The target is an archaeal transcriptional regulator of the Lrp/AsnC family, possibly a single domain of it.

Target sequence: MNESITAYVLIKTEVGKTDFVLKDILDIPKVSKGTMVTGDYDIVVEIVSDSVDDILSTVAQEIRQIRDVTETKTLIGTKLPSYSPRGNL

Starting minibinder sequence: SPLAEMDSRRDPKGRLVLVFRFRGKDAVEAKRKFIRFLQLFAPGDPIPPDAKIRAWLQAQVKKKGFPNLELLEIRETPTAVILFFRFRLPGESQ

Co-folded model of the target and the binder:
């Protein structure tokens, strides 16, 4: 049984480093989408997987290993609407 | 609302702390989200009675190949279950 899980990772970066962090994030194999946003966070990442393990490992072992990532908040759902609070691109 | 929210931040000693929150309108809803998450975390394994959940969860973490992840606390409030983990990054001392 392979039920899809969608997680959104909200990422804060060091000032002036968001472009570099996003570039590194988009190289992560499990990341399906990533975009810059405005507000309290700088980047929103989408991870879609059939296992919670992939979400946890992607955040802890890949995203948080990027030098200029300062905080993350991950919203984990079993079925989330397909939309994004995208700001200016 | 999401099934869970997981924050990642560093503590004053630089260690990565992961905090899962399972929020509900009351403790019953919060507990259902927590149990659902455990079912997704360990598919096919029966969820033990409450008194055994802490030890079971720590064993599941080790079994899944997260030996750097340590369960610190399971906290219950009237509207949430909260899991605190410490994650040791590669190269960090114990």
């Amino acid at each position: 049984m392979n039920e899809s899980i969608t997680a959104y990772v909200l990422i804060k970066t060091e000032v002036g480093k968001t472009d570099f962090v996003l570039k590194d994030i988009l190289d992560i194999p499990k990341v399906s989408k990533g975009t810059m946003v405005t507000g309290d966070y700088d980047i929103v990442v989408e991870i879609v997987s059939d296992s919670v393990d992939d979400i946890l490992s992607t955040v802890a072992q890949e995203i948080r290993q990027i030098r200029d990532v300062t905080e993350t908040k991950t919203l984990i759902g079993t079925k989330l609407p397909s939309y994004s609070p995208r700001g200016n691109l | 609302s999401p099934l869970a929210e997981m924050d990642s931040r560093r503590d004053p000693k630089g260690r990565l702390v992961l905090v899962f929150r399972f929020r509900g309108k009351d403790a019953v809803e919060a507990k259902r989200k927590f149990i659902r998450f455990l079912q997704l975390f360990a598919p096919g394994d029966p969820i033990p009675p409450d008194a055994k959940i802490r030890a079971w969860l720590q064993a599941q973490v080790k079994k899944k190949g997260f030996p750097n992840l340590e369960l610190l606390e399971i906290r219950e409030t009237p509207t949430a279950v909260i899991l605190f983990f410490r994650f040791r990054l590669p190269g960090e001392s114990q």

All structures and binding effects here are computed estimates, which only experiments could confirm.

Following F34Y/F66M, the target is predicted to be bound better than by the starting design. Binder position 34, in the first helix, makes no steady target contact with either side chain. In a binder loop, Phe66 packs against target Asp53, Leu56 and Ser57, whereas Met66 reaches only Asp53. These contacts do not explain the gain. The variant becomes the running best.

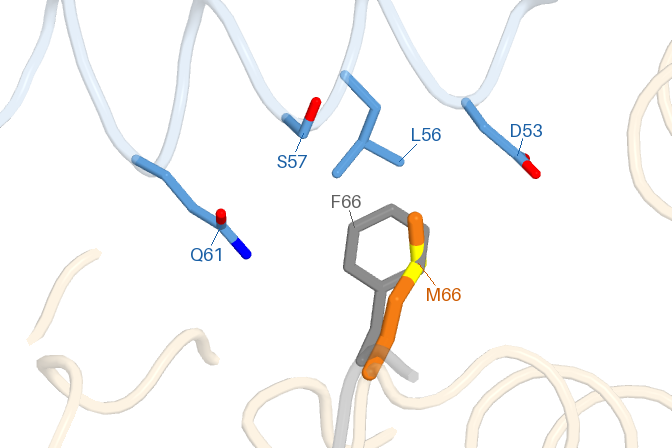
F66M, with the old side chain in gray, the new one in orange, and target Asp53, Leu56, Ser57 and Gln61 in blue. The close-ups each come from a single predicted structure, whose polar contacts are dashed; a bond that most other predictions lack is treated as absent in the text.

With M6P/F41Y, the binder is expected to bind far less tightly, and the pair is dropped. Met6, in the binder's first strand, rests against target Val59 and Thr74 and pairs its backbone with Thr74, while Phe41 in the first helix only grazes the target. The variant cannot be placed reliably on the target. Proline has no backbone NH and may break the strand pairing, although Tyr41 could contribute.

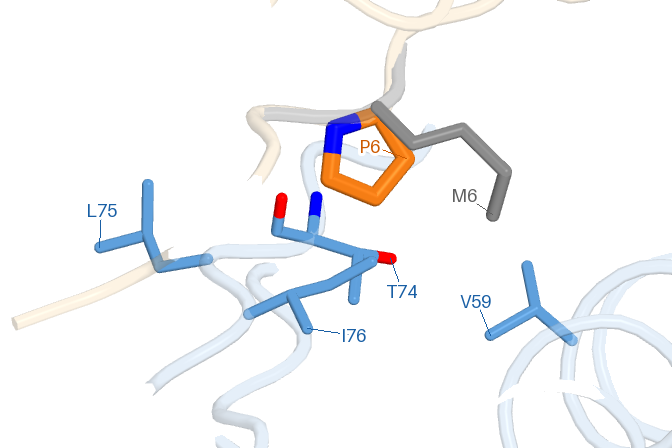
M6P, laid onto the earlier design's pose, with target Val59, Thr74, Leu75 and Ile76.

Within the binder, the L3I/F37E change greatly decreases predicted affinity and is not kept. In the first strand, Ile3 retains the backbone hydrogen bond to target Ile76 and adds packing against Ile76, Gly77 and Thr78. In the first helix, Glu37 loses the contact of Phe37 with target Val52, a nonpolar side chain that probably suits a carboxylate poorly. Binder Ala4 also loses its packing, and Asp7 and Lys64 their salt bridges.

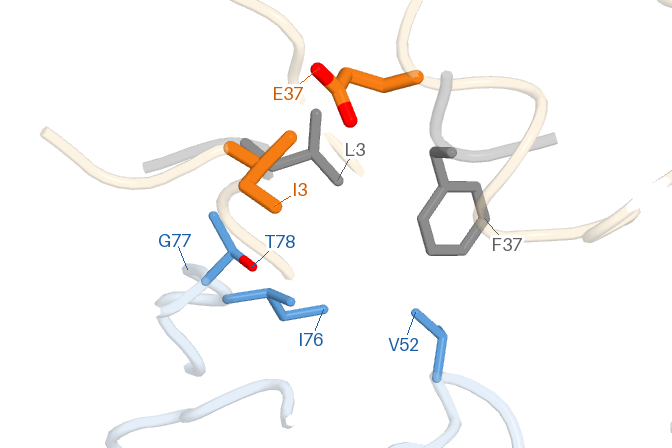
L3I/F37E with target Val52, Ile76, Gly77 and Thr78.

With A4M/K64N, the modelled affinity falls sharply, so the running best stands. Met4 makes the same kinds of backbone and packing contact with target Ile76 as Ala4. Lys64, in the binder's second helix, lies against target Asp53 and forms a salt bridge with it, but the shorter, neutral Asn64 hardly reaches it. The lost charge pair is the likelier cause.

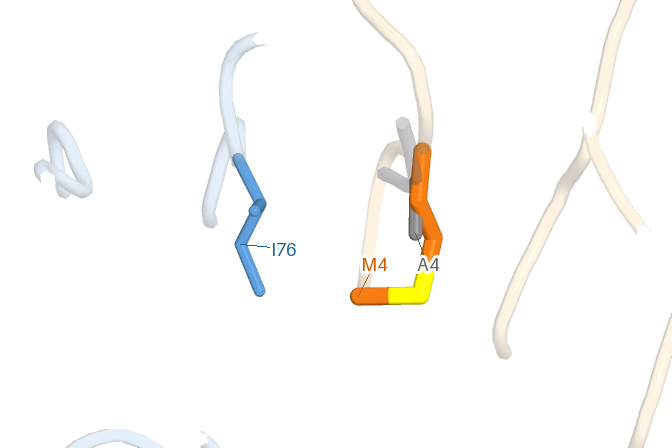
A4M with target Ile76.

Following T79N, the target is predicted to be bound about as well as by the running best. Neither threonine nor asparagine at this binder loop position has a lasting contact with the target, which fits the neutral result. Thr79 stays.

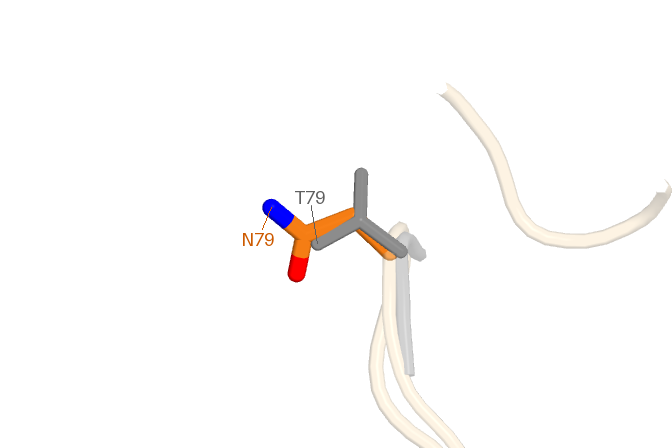
T79N, with no target residue near enough to draw.

With E5L/K64V, the binder is expected to bind much less tightly. Leu5, in the first strand, packs against target Lys73 and Leu75 but cannot replace the salt bridge from Glu5 to Lys73. Binder Val64 likewise gives up the bridge to target Asp53, and the Ala4 packing and Asp7 bridge disappear too. Lost charge pairing plausibly explains the drop, and neither substitution is kept.

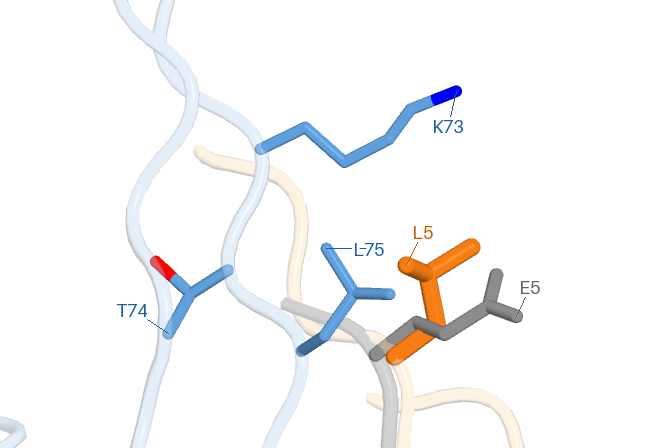
E5L with target Lys73, Thr74 and Leu75.

Within the binder, the S8D change decreases computed affinity and is discarded. Ser8, in the first strand, hydrogen-bonds to target Arg64 and Thr72 and pairs with the Thr72 backbone. Asp8 gains a salt bridge to Arg64 and still hydrogen-bonds to Thr72, but the backbone pairing goes, as does the bridge from binder Asp7 to target Lys73. Strand geometry seems to matter more here than an added charge pair.

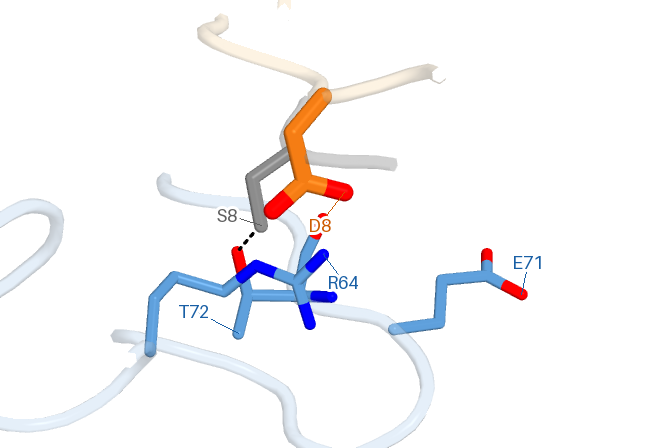
S8D with target Arg64, Glu71 and Thr72.

With L16F, the predicted affinity falls steeply, and Leu16 stays. From the binder's second strand, leucine contacts target Ala60 and Arg64, whereas phenylalanine contacts only Arg64. Binder Asp7 loses its salt bridge, and binder Arg10 no longer lies near that arginine. The larger, rigid ring may fit poorly against the target helix and displace its neighbours.

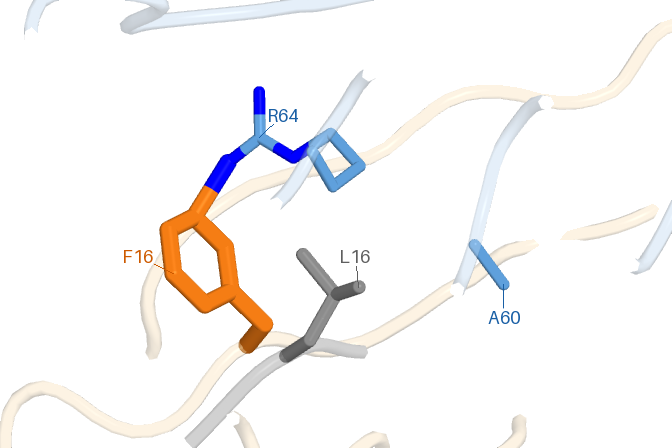
L16F with target Ala60 and Arg64.

Following F84V, the target is predicted to be bound better than by the running best. Position 84, in the binder's fourth strand, has no steady target contact before or after, so any effect is presumably indirect, perhaps through the binder's own packing. F84V joins F34Y/F66M in the running best.

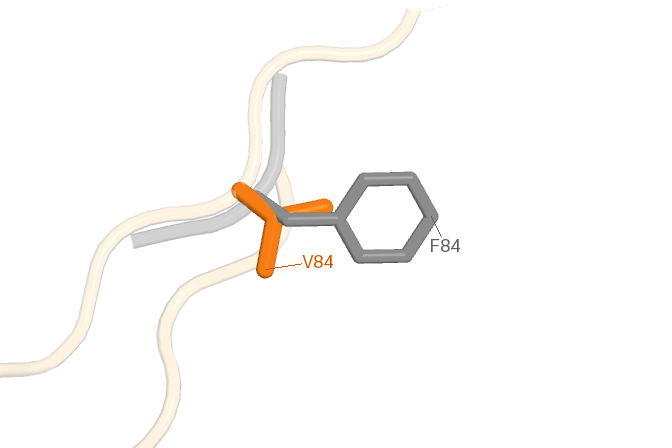
F84V, with no target residue within drawing distance.

With S8P, the binder is expected to bind less tightly, and Ser8 is retained. Pro8 still lies against target Arg64 but loses the hydrogen bonds to Arg64 and Thr72, including the backbone pairing. Binder Arg10 and Leu16 also lose contacts with Arg64, and new packing against target Ser57 and Gln61 does not compensate. As with aspartate, broken strand pairing is a likely cause.

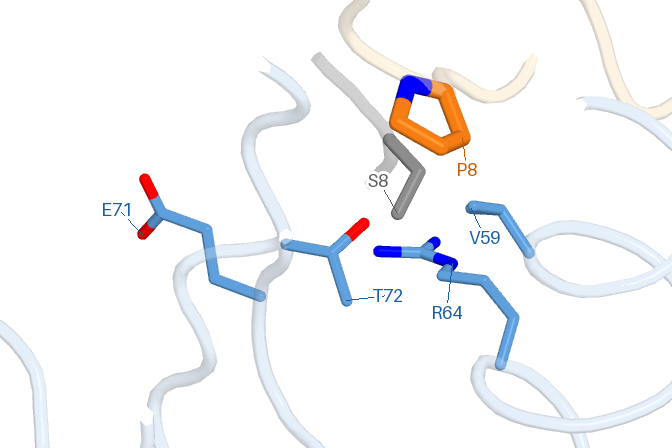
S8P with target Val59, Arg64, Glu71 and Thr72.

Within the binder, the D7E change leaves predicted affinity about the same and is not adopted. Asp7, in the first strand, forms a salt bridge with target Lys73, while the longer Glu7 only brushes Thr72 and Lys73. Binder Glu5 gains packing against Lys73. The Asp7 bridge therefore looks dispensable, at least while Glu5 is present.

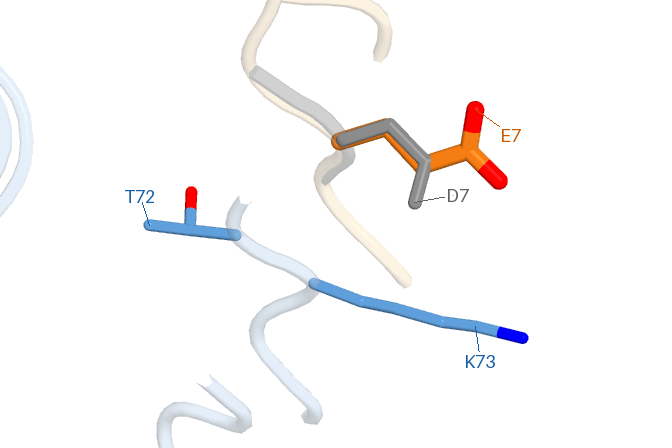
D7E with target Thr72 and Lys73.

With R10Y/F87M, the computed affinity falls a long way, and the pair is dropped. In the first strand, Tyr10 loses the hydrogen bond that Arg10 makes to the backbone of target Arg64. In the fourth, Met87 contacts target Ala60 and Arg64, where Phe87 contacts Ala60 and Gln61. Some contacts appear elsewhere, but binder Leu16 leaves Ala60 and binder Arg36 loses its bridge to target Glu3. Either substitution could drive this rearrangement.

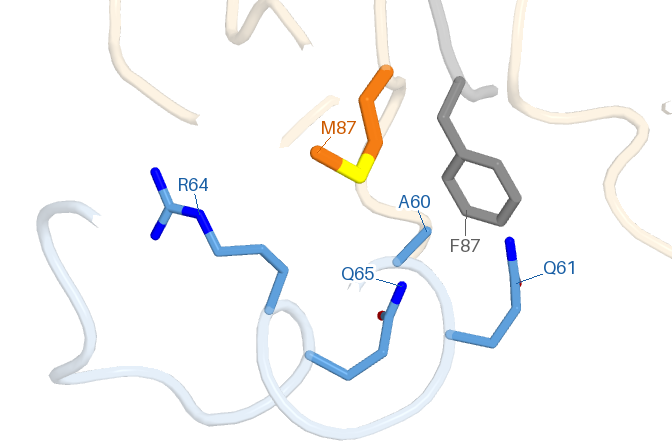
F87M with target Ala60, Gln61, Arg64 and Gln65.

Following L16Y/M66Y, the target is predicted to be bound far worse than by the running best, which stands. Binder Tyr66 adds a hydrogen bond to target Asp53 and packing against Leu56. Binder Tyr16, however, loses target Ala60 just as Phe16 does, and binder Arg10 and Phe20 lose their contacts. The resemblance to L16F suggests that a ring at position 16 is the main problem.

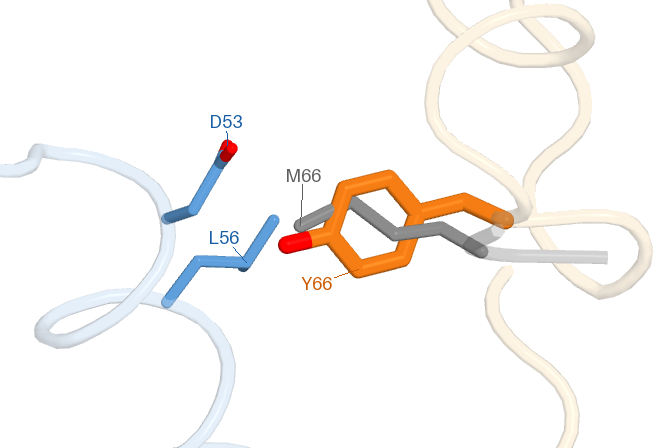
M66Y with target Asp53 and Leu56.

With M6N/L40I, the binder is expected to bind far less tightly, and neither substitution is kept. No dependable model of the complex emerges. Leu40, in the binder's first helix, only skims target Val52, so suspicion falls on position 6, where a short, polar asparagine is unlikely to replace the packing of methionine against target Val59 and Thr74.

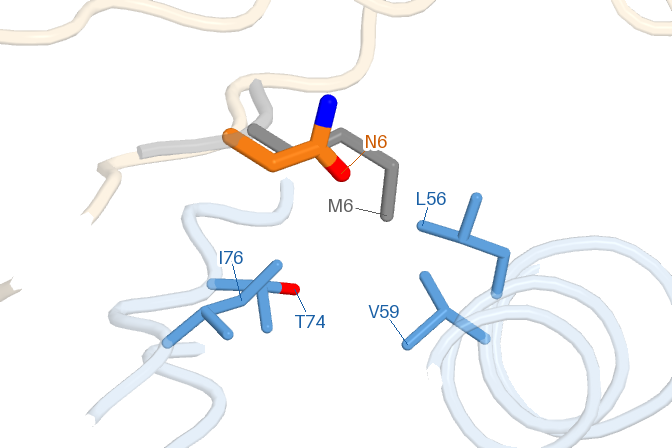
M6N with target Leu56, Val59, Thr74 and Ile76.

Within the binder, the D45E/M66F change increases predicted affinity, and both substitutions enter the running best. Loop position 45 makes no steady target contact either way. The restored Phe66 lies against target Leu56, Ser57 and Gln61 instead of Asp53. Binder Leu3 gains target Thr78 and binder Met6 gains Leu56, while binder Phe20, Leu69 and Phe87 lose some packing. Broader coverage of the target helix may help, but the earlier variant removing Phe66 also improves the prediction, so the ring cannot simply take the credit.

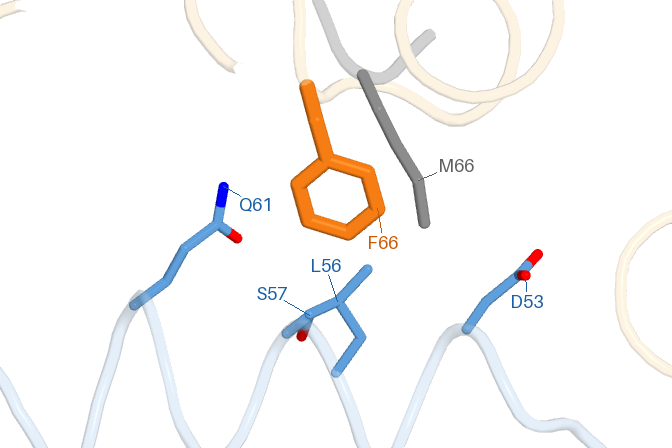
M66F with target Asp53, Leu56, Ser57 and Gln61.

With K64Y, the modelled affinity falls sharply, and binder Lys64 stays. Tyrosine loses the salt bridge and nearly all contact with target Asp53, and extra packing by binder Phe20 and Phe66 does not make up for it. This substitution isolates position 64 and supports the inference that the lost charge pair also hurts the asparagine and valine variants.

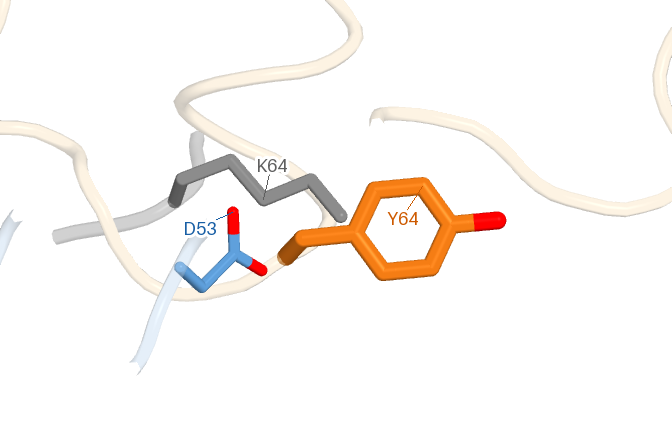
K64Y with target Asp53.

Following R10E/F41L, the target is predicted to be bound about as well as by the running best, which is unchanged. Binder Glu10 removes a like charge near target Arg64, but also loses the hydrogen bond to its backbone and forms no salt bridge. Binder Leu41 loses the contact of Phe41 with target Val52. These effects may be small or may cancel.

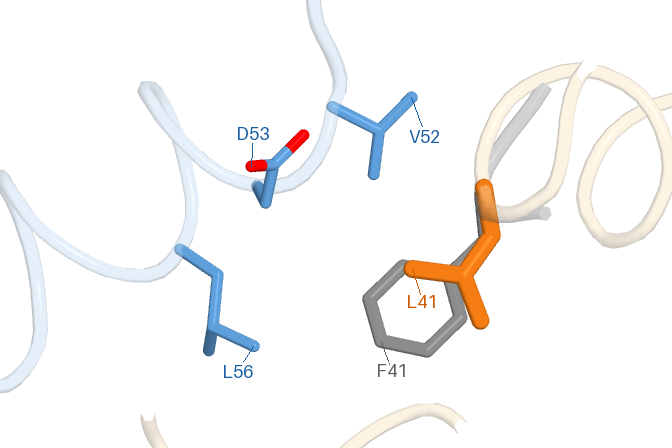
F41L with target Val52, Asp53 and Leu56.

With A4Y, the binder is expected to bind less tightly, so Ala4 remains. Tyr4 keeps the first strand's backbone hydrogen bond and packing with target Ile76, but binder Pro2 comes away from target Leu75. The bulky ring gains no new partner and may disturb the start of the strand.

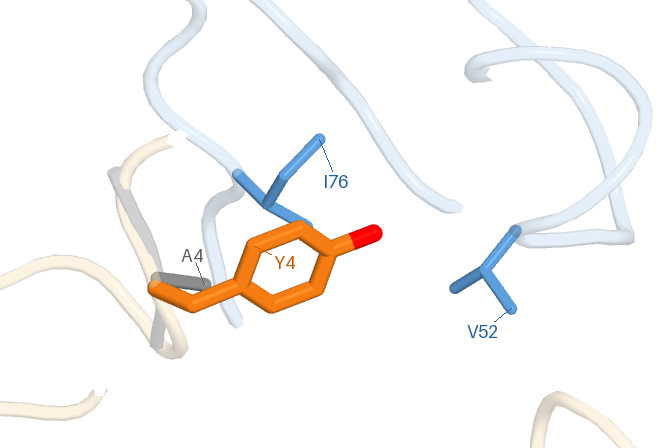
A4Y with target Val52 and Ile76.

Within the binder, the M6K/F66S change greatly decreases predicted affinity and is discarded. The variant has no reliable bound arrangement, so its contacts are unknown. Lysine would put a charge where Met6 meets target Leu56, Val59 and Thr74, and serine is probably too small to cover the helix as Phe66 does. Either could account for the loss.

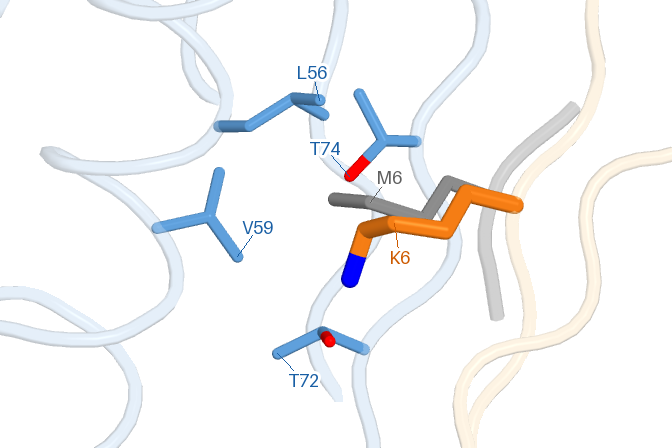
M6K with target Leu56, Val59, Thr72 and Thr74.

The best design overall carries F34Y/D45E/F84V, with position 66 back at phenylalanine, and is predicted to bind far better than the start. Its interface is modelled with confidence, yet none of these substitutions steadily touches the target, so direct contacts do not explain the improvement.

Final sequence: SPLAEMDSRRDPKGRLVLVFRFRGKDAVEAKRKYIRFLQLFAPGEPIPPDAKIRAWLQAQVKKKGFPNLELLEIRETPTAVILVFRFRLPGESQ

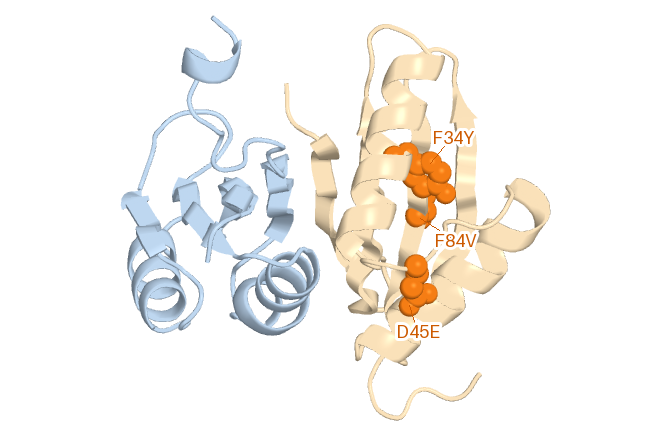
The final complex, with the target in pale blue, the binder in pale orange, and side chains that differ from the start as orange spheres.

The predictions favor a binder whose first strand pairs with the target strand from Thr72 to Ile76, through the backbones of binder Leu3, Ala4, Met6 and Ser8. Along it they favor a small residue at position 4, nonpolar methionine at 6 against target Leu56, Val59 and Thr74, and a small, hydrogen-bonding serine at 8. Binder Glu5 supplies a negative charge opposite target Lys73, while positions 7 and 10 appear to tolerate glutamate.

Against the target helix, the clearest preferences are binder Lys64, a positive charge for target Asp53, and aliphatic binder Leu16 against target Ala60 and Arg64. Binder Phe37, Phe66 and Phe87 add nonpolar cover from target Val52 to Gln61, though no variant isolates their contributions. The predictions disfavor proline in the paired strand, aspartate at 8, aromatic rings at 4 or 16 and neutral residues at binder position 64, and, less certainly, polar or charged residues at 6 and 37. With that interface preserved, they can also reward changes away from it, such as valine at 84.